The starting design was a 64-residue, two-helix minibinder set against a phenazine biosynthesis protein from Sorangium.

Target: MDHRSPQSPPHASPQSPPLDAAQALDALLSLVGRDLERWLDLFADDAIVEFPYAPALGAPALLEGKAAIRGHFEGILERFRDLSFRGVRRYLTTDPDVALAELHGSAVILPAGTRYEQDYVLLIATRDGKVVRYREYWNPAAVLEAFGRDLYTHVDAPAGASTDAPANAPSSADRAVTR

Starting design: MSEEERREALEYVKAELKYLRAMEERMEELAEKDPDNYERLAFAASEFLFRLIRLIRFIARMAR

A model of the two together, with the target as the first chain:
């Protein structure tokens, strides 16, 4: 059958057509946690990022523009060690500018070193080869379980006891800036 | 610092402050909507702290 439906796989030529949504999704997955600057370059200047379930954990559901996207992802990715993805299933939609994927993510969350396991649904939309909408669904219970362990290591340290005690991990604040 | 670097630093600070304001609003909503659910509120407060410390470090570097 010769109808023109899937776009040919991209090649590295600078003369390649602009990325469609499926190709942009692949690029996002290949760069996240590996090259933040190239990951950010996939986004349009006016792009938005959405986390529909983040308000359940006291965080906004919407980031607008590259500065907000950079700040958020820089901070979050610095908390992850050994971030990896598996089980990636890609879906085309009836809109060639919209693509969807399901994937499983694993990481160790700093500073407590807690194991994080998460099933994601990622939806992205493109315009002229750039991502304009990045919507990420995740289970808030998994986030709370993995990231919530850090709260009590910071709060329950007794005044005057060695907050520098042998059980201490490096302070998350110092770690979050430099990675 | 170049003019472009100054502009980028300002944009970063503004974006982070906007995010922290949005977190404050969501945390207030959490506290009112489910006043017995301190686990989520405590988690949100901890994440606010992590983010604020990151911003403080950035500002401190720019102040040098």
């Amino acid at each position: 059958m010769d109808h023109r439906s899937p776009q040919s796989p991209p090649h590295a030529s600078p003369q390649s057509p602009p990325l469609d949504a499926a190709q942009a999704l692949d690029a996002l997955l290949s760069l996240v946690g590996r090259d933040l600057e190239r990951w950010l370059d996939l986004f349009a200047d006016d792009a938005i990022v959405e986390f529909p379930y983040a308000p359940a954990l006291g965080a906004p559901a919407l980031l607008e523009g590259k500065a907000a996207i950079r700040g958020h992802f820089e901070g979050i990715l610095e908390r992850f060690r050994d971030l990896s993805f598996r089980g990636v299933r890609r879906y085309l939609t009836t809109d060639p500018d919209v693509a969807l994927a399901e994937l499983h993510g694993s990481a160790v969350i700093l500073p407590a070193g807690t194991r994080y396991e998460q099933d994601y649904v990622l939806l992205i939309a493109t315009r002229d080869g750039k991502v304009v909408r990045y919507r990420e669904y995740w289970n808030p219970a998994a986030v709370l379980e993995a990231f919530g362990r850090d709260l009590y290591t910071h709060v329950d340290a007794p005044a005057g006891a060695s907050t520098d005690a042998p059980a201490n991990a490096p302070s998350s604040a110092d770690r979050a800036v430099t990675r | 610092m170049s003019e472009e670097e100054r502009r980028e630093a300002l944009e970063y600070v503004k974006a982070e402050l906007k995010y922290l304001r949005a977190m404050e609003e969501r945390m207030e909503e959490l506290a009112e909507k489910d006043p017995d659910n301190y686990e989520r509120l405590a988690f949100a407060a901890s994440e606010f702290l992590f983010r604020l410390i990151r911003l403080i470090r950035f500002i401190a570097r720019m102040a040098r």

Its first helix lay along the target from Pro55 to His72. Its second set Phe43 among hydrophobic target residues, including Leu57, Leu144 and Phe147, and formed salt bridges with the target's Glu74, Glu78 and Arg79.

All structures and binding outcomes here were computed, not measured. Each design made replacements in the binder's best version so far, called the parent sequence.

## Design 1: Ser46Thr and Phe50Lys

Ser46 touched the target's Leu151, and Phe50 lay against its Arg79, Pro111, Asp150 and His154. Replacing both left predicted binding about level. Thr46 still met Leu151, while Lys50 retained His154 but brought a positive charge near Arg79. The contacts did not explain why this cost so little.

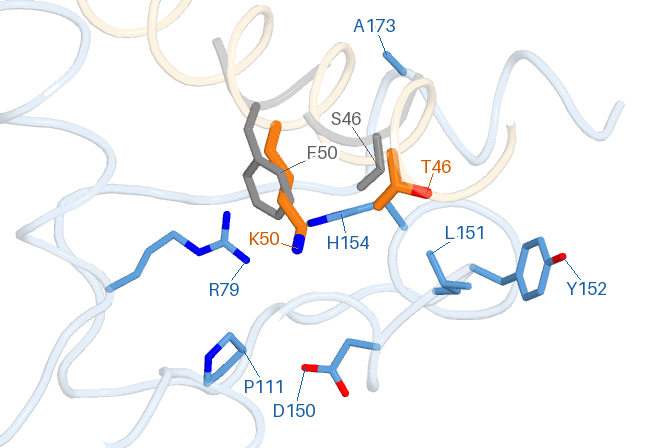
Phe50Lys and Ser46Thr near the target's Arg79, Leu151 and His154, with old side chains gray, new ones orange and target residues blue. The close-ups each come from a single predicted structure, whose polar contacts are dashed; the text goes by what most predictions agree on, which may be fewer bonds.

## Design 2: Arg21Glu and Ala22Gln

Arg21 had no lasting target contact, and Ala22 rested on the target's Pro60. Predicted stability hardly moved. Glu21 stayed clear and Gln22 still met Pro60, suggesting room for a longer side chain there.

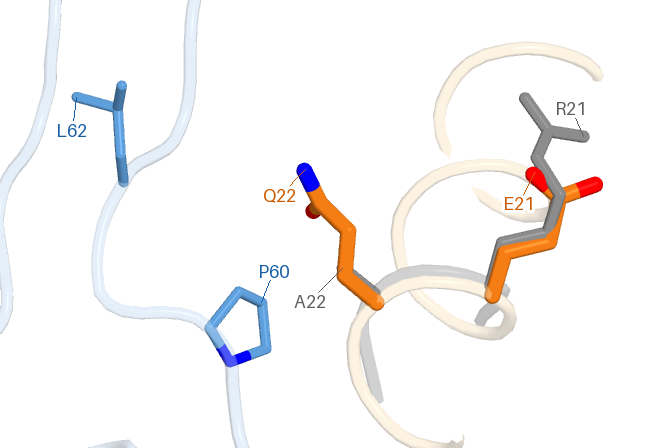
Ala22Gln and Arg21Glu, with the target's Pro60 and Leu62.

## Design 3: Ala22Glu, Arg40Leu and Phe50Tyr

Ala22 touched the target's Pro60, Arg40 hydrogen-bonded to its Ala56 backbone, and Phe50 leaned on its Arg79 and nearby residues. Together, the replacements were predicted to stabilize the complex, and this became the parent sequence.

Glu22 stayed on Pro60, and Leu40 found a hydrophobic partner in the target's Leu57. Tyr50 remained against Arg79 and hydrogen-bonded to the target's Glu78, something phenylalanine's ring cannot do. Either new interaction may have helped.

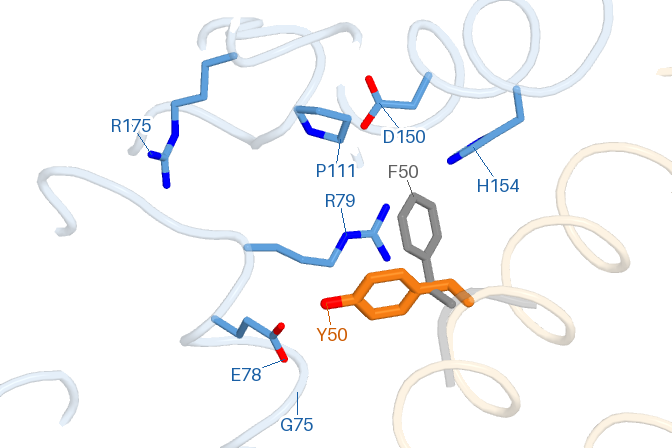
Phe50Tyr beside the target's Glu78 and Arg79.

## Design 4: Met23Ile and Ala42Asn

Met23 grazed the target's Gly58 and Pro60, while Ala42 sat against its Leu151. The result was a much poorer predicted binder. Both new residues kept the same partners, so contacts offered little explanation. Isoleucine and asparagine suit helices less well than the residues they replaced, which may have mattered.

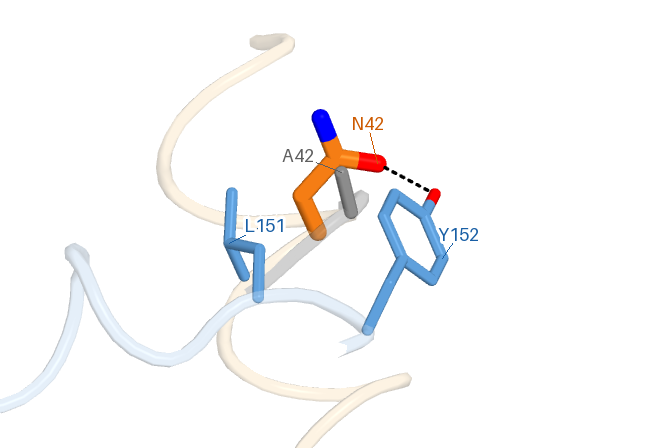
Ala42Asn near the target's Leu151 and Tyr152, with the old binder laid onto the new pose.

## Design 5: Ala15Val, Glu39Leu and Leu40Asp

Ala15 nestled against the target's Ala67 and Ala68, Glu39 had no regular partner, and Leu40 touched the target's Leu57. These replacements were predicted to destabilize the complex severely.

The binder shifted. Val15 kept its neighbours and Leu39 reached the target's Tyr152, but Asp40 lost Leu57 and several first-helix contacts disappeared. Crowding at position 15 or a short acid at 40 could have been responsible.

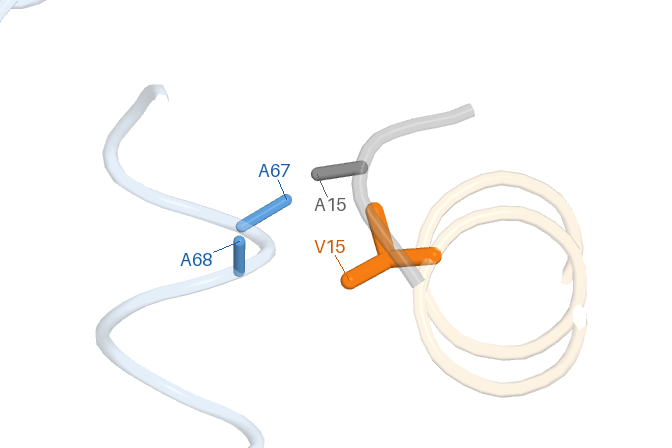
Ala15Val against the target's Ala67 and Ala68.

## Design 6: Phe43Val and Arg54His

Phe43 lay among the target's Leu57, Leu144, Phe147 and Gly148. Arg54 formed a salt bridge with the target's Glu78 and hydrogen-bonded to its Gly71 backbone. Predicted stability fell sharply.

Val43 reached only Leu144 and Phe147, and His54 offered Glu78 a hydrogen bond in place of the salt bridge. Both the hydrophobic patch and the charge pairing were probably left less satisfied.

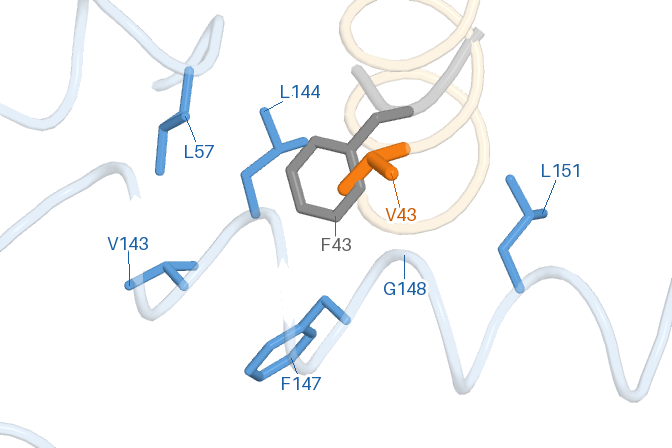
Phe43Val among the target's Leu57, Leu144, Phe147 and Gly148.

## Design 7: Tyr12Thr and Glu22Pro

Tyr12 covered the target's Gly71, and Glu22 touched its Pro60. This pair gave a far poorer predicted binder. Thr12 left Gly71 and only brushed the target's Ala67. Pro22 kept Pro60, but proline lacks the backbone hydrogen a helix needs and may have strained this one.

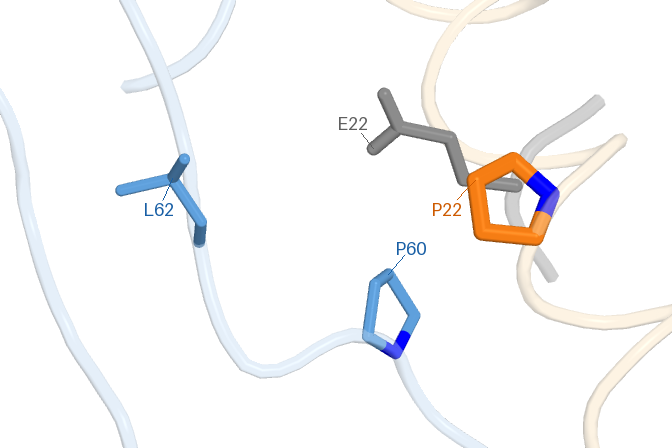
Glu22Pro near the target's Pro60 and Leu62.

## Design 8: Glu11Trp and Glu47Asp

Glu11 skimmed the target's Ala67, while Glu47 formed a salt bridge with its Arg79. The replacements were predicted to destabilize the complex. Trp11 gained no real contact, and Asp47 lost the bridge. Aspartate has the same charge but is a carbon shorter, apparently too short here.

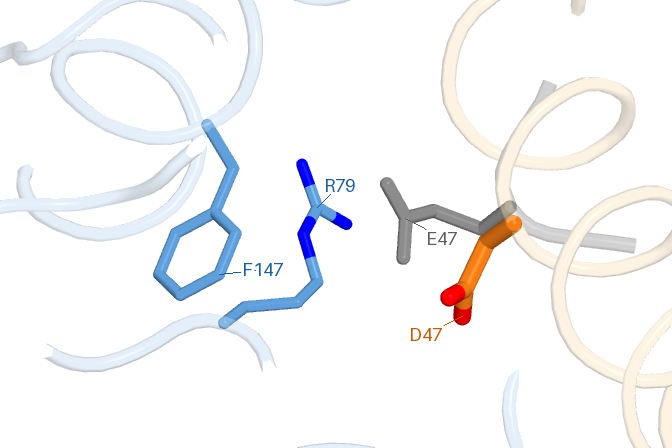
Glu47Asp, with the target's Arg79 and Phe147.

## Design 9: Arg26Asn and Tyr38Lys

Arg26 stretched across the target's Pro55, Gly58, Ala59 and Pro60, whereas Tyr38 had no consistent contact. This design was a better predicted binder and took over as the parent sequence.

Asn26 touched Gly58 and hydrogen-bonded to the Ala59 backbone, and Lys38 stayed off the target. The binder's Met23 also settled onto Pro60. A compact amide may suit this loop's backbone, though neither replacement was tried alone.

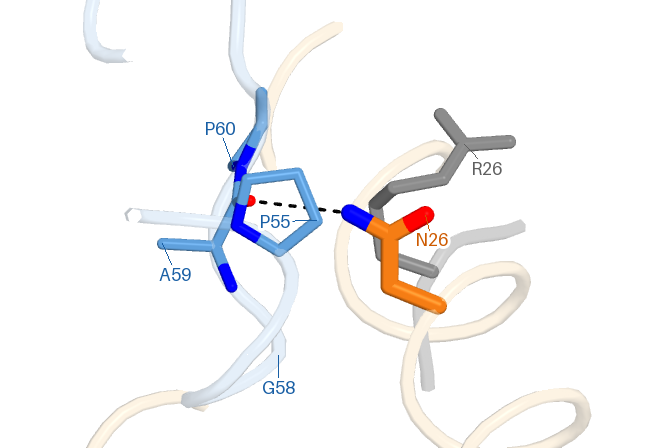
Arg26Asn beside the target's Gly58, Ala59 and Pro60.

## Design 10: Glu47Asp and Tyr50Gln

Glu47 paired with the target's Arg79. Tyr50 lay against the target's Arg79 and His154 and hydrogen-bonded to its Glu78 and Gly75 backbone. The model predicted a strongly destabilized complex.

Asp47 again lost the salt bridge, and Gln50 made only a hydrogen bond to Arg79. Giving up the tyrosine's contacts probably compounded the loss.

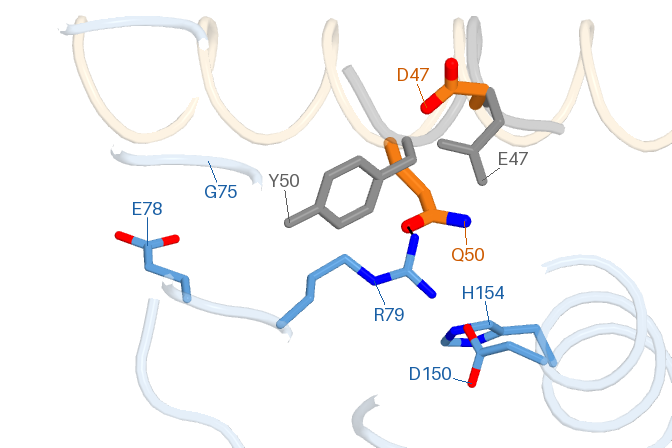
Tyr50Gln and Glu47Asp near the target's Gly75, Glu78 and Arg79.

## Design 11: Glu16Met and Arg51Met

Glu16 made glancing contact with the target's Gly71 and His72, and Arg51 hydrogen-bonded to that histidine. The pair was predicted to stabilize the complex and was carried into the parent sequence.

Met16 lay against the target's Ala68 and Gly71, while Met51 gave up His72 and merely grazed Gly71. Covering those small residues with a flexible nonpolar side chain may have outweighed the lost hydrogen bond.

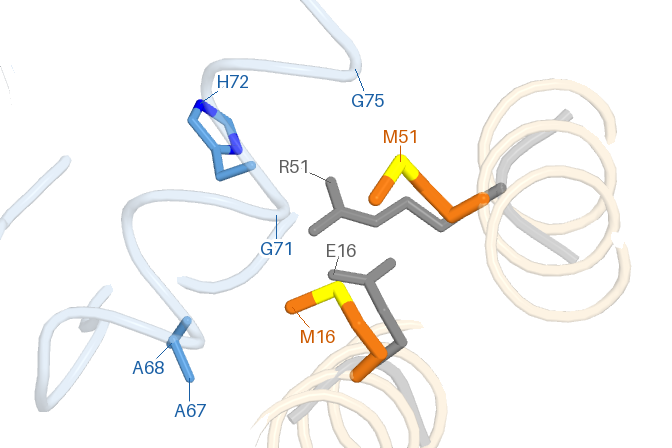
Glu16Met and Arg51Met around the target's Ala68, Gly71 and His72.

## Design 12: Tyr12Phe, Asn26Asp and Leu30Ile

Tyr12 rested on the target's Arg70 and Gly71, Asn26 bonded to its Ala59 backbone, and Leu30 touched its Ala56 and Leu57. A poorer predicted binder resulted.

Phe12 kept both partners, but Ile30 lost Ala56 and Asp26 lost the backbone bond. Unlike asparagine, charged aspartate cannot donate a side-chain hydrogen bond, one plausible cause.

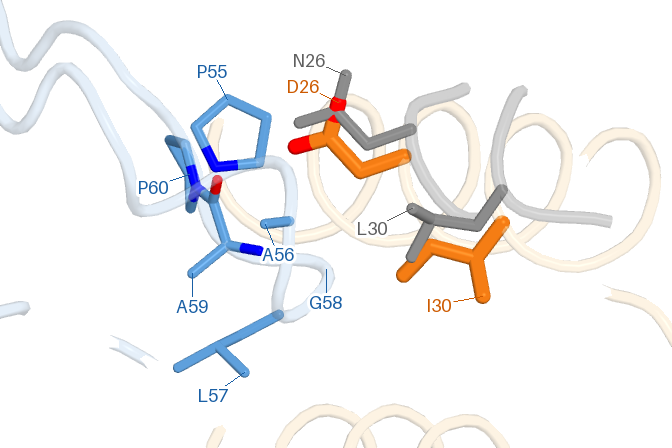
Asn26Asp and Leu30Ile along the target's Pro55 to Pro60.

## Design 13: Tyr19Asn and Arg57Lys

Tyr19 lay against the target's Pro60, Leu63 and His72, hydrogen-bonding to the last. The binder's Arg57 had no persistent contact. These replacements were predicted to destabilize the complex. Lys57 remained free and Asn19 only skimmed the ring's former neighbours, making the loss of tyrosine the likelier cause.

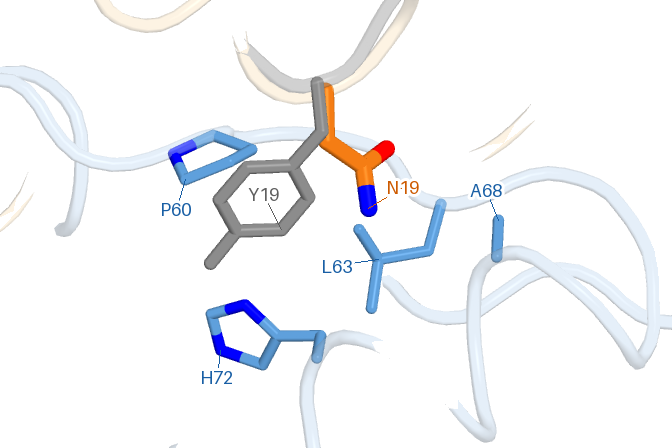
Tyr19Asn among the target's Pro60, Leu63, Ala68 and His72.

## Design 14: Lys18Arg, Leu40Lys and Ser46Ala

Lys18 brushed the target's Glu64, Leu40 touched its Leu57, and Ser46 grazed its Leu151 and His154. Predicted binding was essentially unchanged, so the parent sequence stayed.

Arg18 gained a salt bridge with Glu64, Lys40 moved to the target's Leu144, and Ala46 made no contact. Gains and losses may have cancelled, and lysine's long carbon chain may have stood in for leucine.

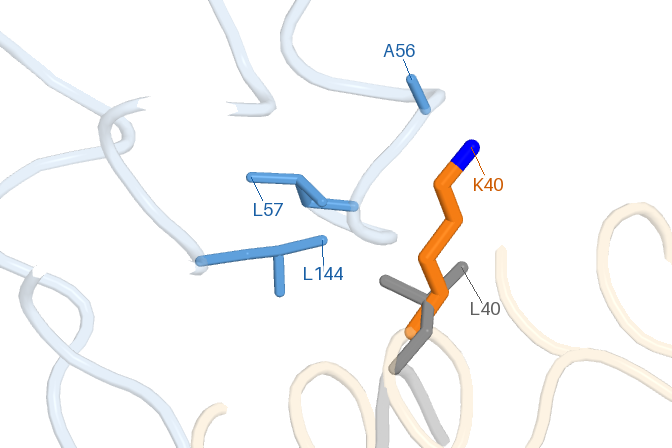
Leu40Lys near the target's Leu57 and Leu144.

## Design 15: Asp34Tyr, Ile53Thr and Arg57Lys

None of these binder residues contacted the target consistently. The design was predicted to bind about as well as the parent sequence and was not kept. The new side chains also stayed clear, which probably explains the small effect.

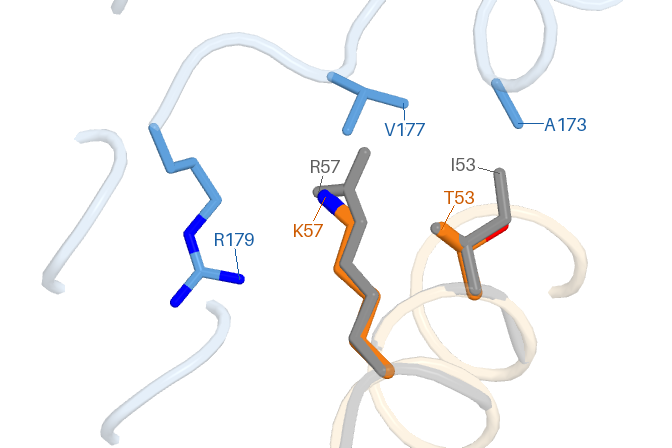
Arg57Lys and Ile53Thr, with the target's Ala173, Val177 and Arg179 and the old binder laid onto the new pose.

## What the predictions favor

Design 11 was the best overall, a far better predicted binder than the start, with a confidently modelled interface. It carried Glu16Met, Ala22Glu, Arg26Asn, Tyr38Lys, Arg40Leu, Phe50Tyr and Arg51Met.

Final design: MSEEERREALEYVKAMLKYLREMEENMEELAEKDPDNKELLAFAASEFLYMLIRLIRFIARMAR

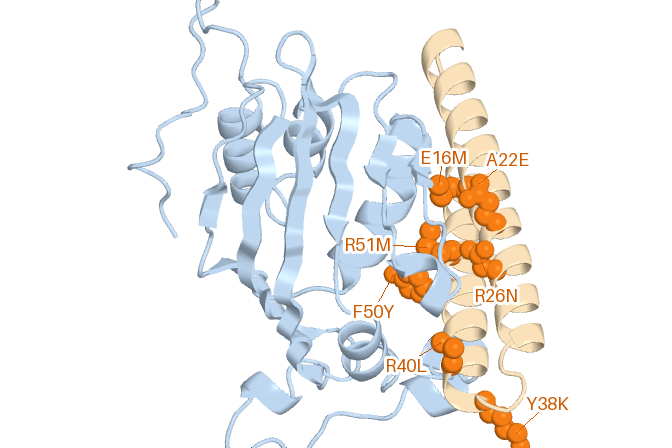
The final complex, with the target pale blue, the binder pale orange and side chains that differ from the start as orange spheres.

Because replacements came in groups, each position's role is an inference. On the binder's first helix, the predictions favor tyrosines at 12 and 19, with small Ala15 and nonpolar Met16 covering the target's Ala67, Ala68 and Gly71. Asn26 suits the target's Ala59 backbone, with Leu30 against its Leu57.

On the second helix, they favor a large hydrophobic ring at 43 for the target's Leu57, Leu144 and Phe147, supported by leucine or lysine at 40. The target's charged patch is matched by Glu47 reaching its Arg79, Tyr50 bonding to its Glu78, and Arg54 pairing with its Glu74 and Glu78.

The predictions argue against shrinking the aromatic anchors, shortening the salt-bridging side chains, placing aspartate at 26 or 40, putting proline mid-helix, or combining Ile23 with Asn42.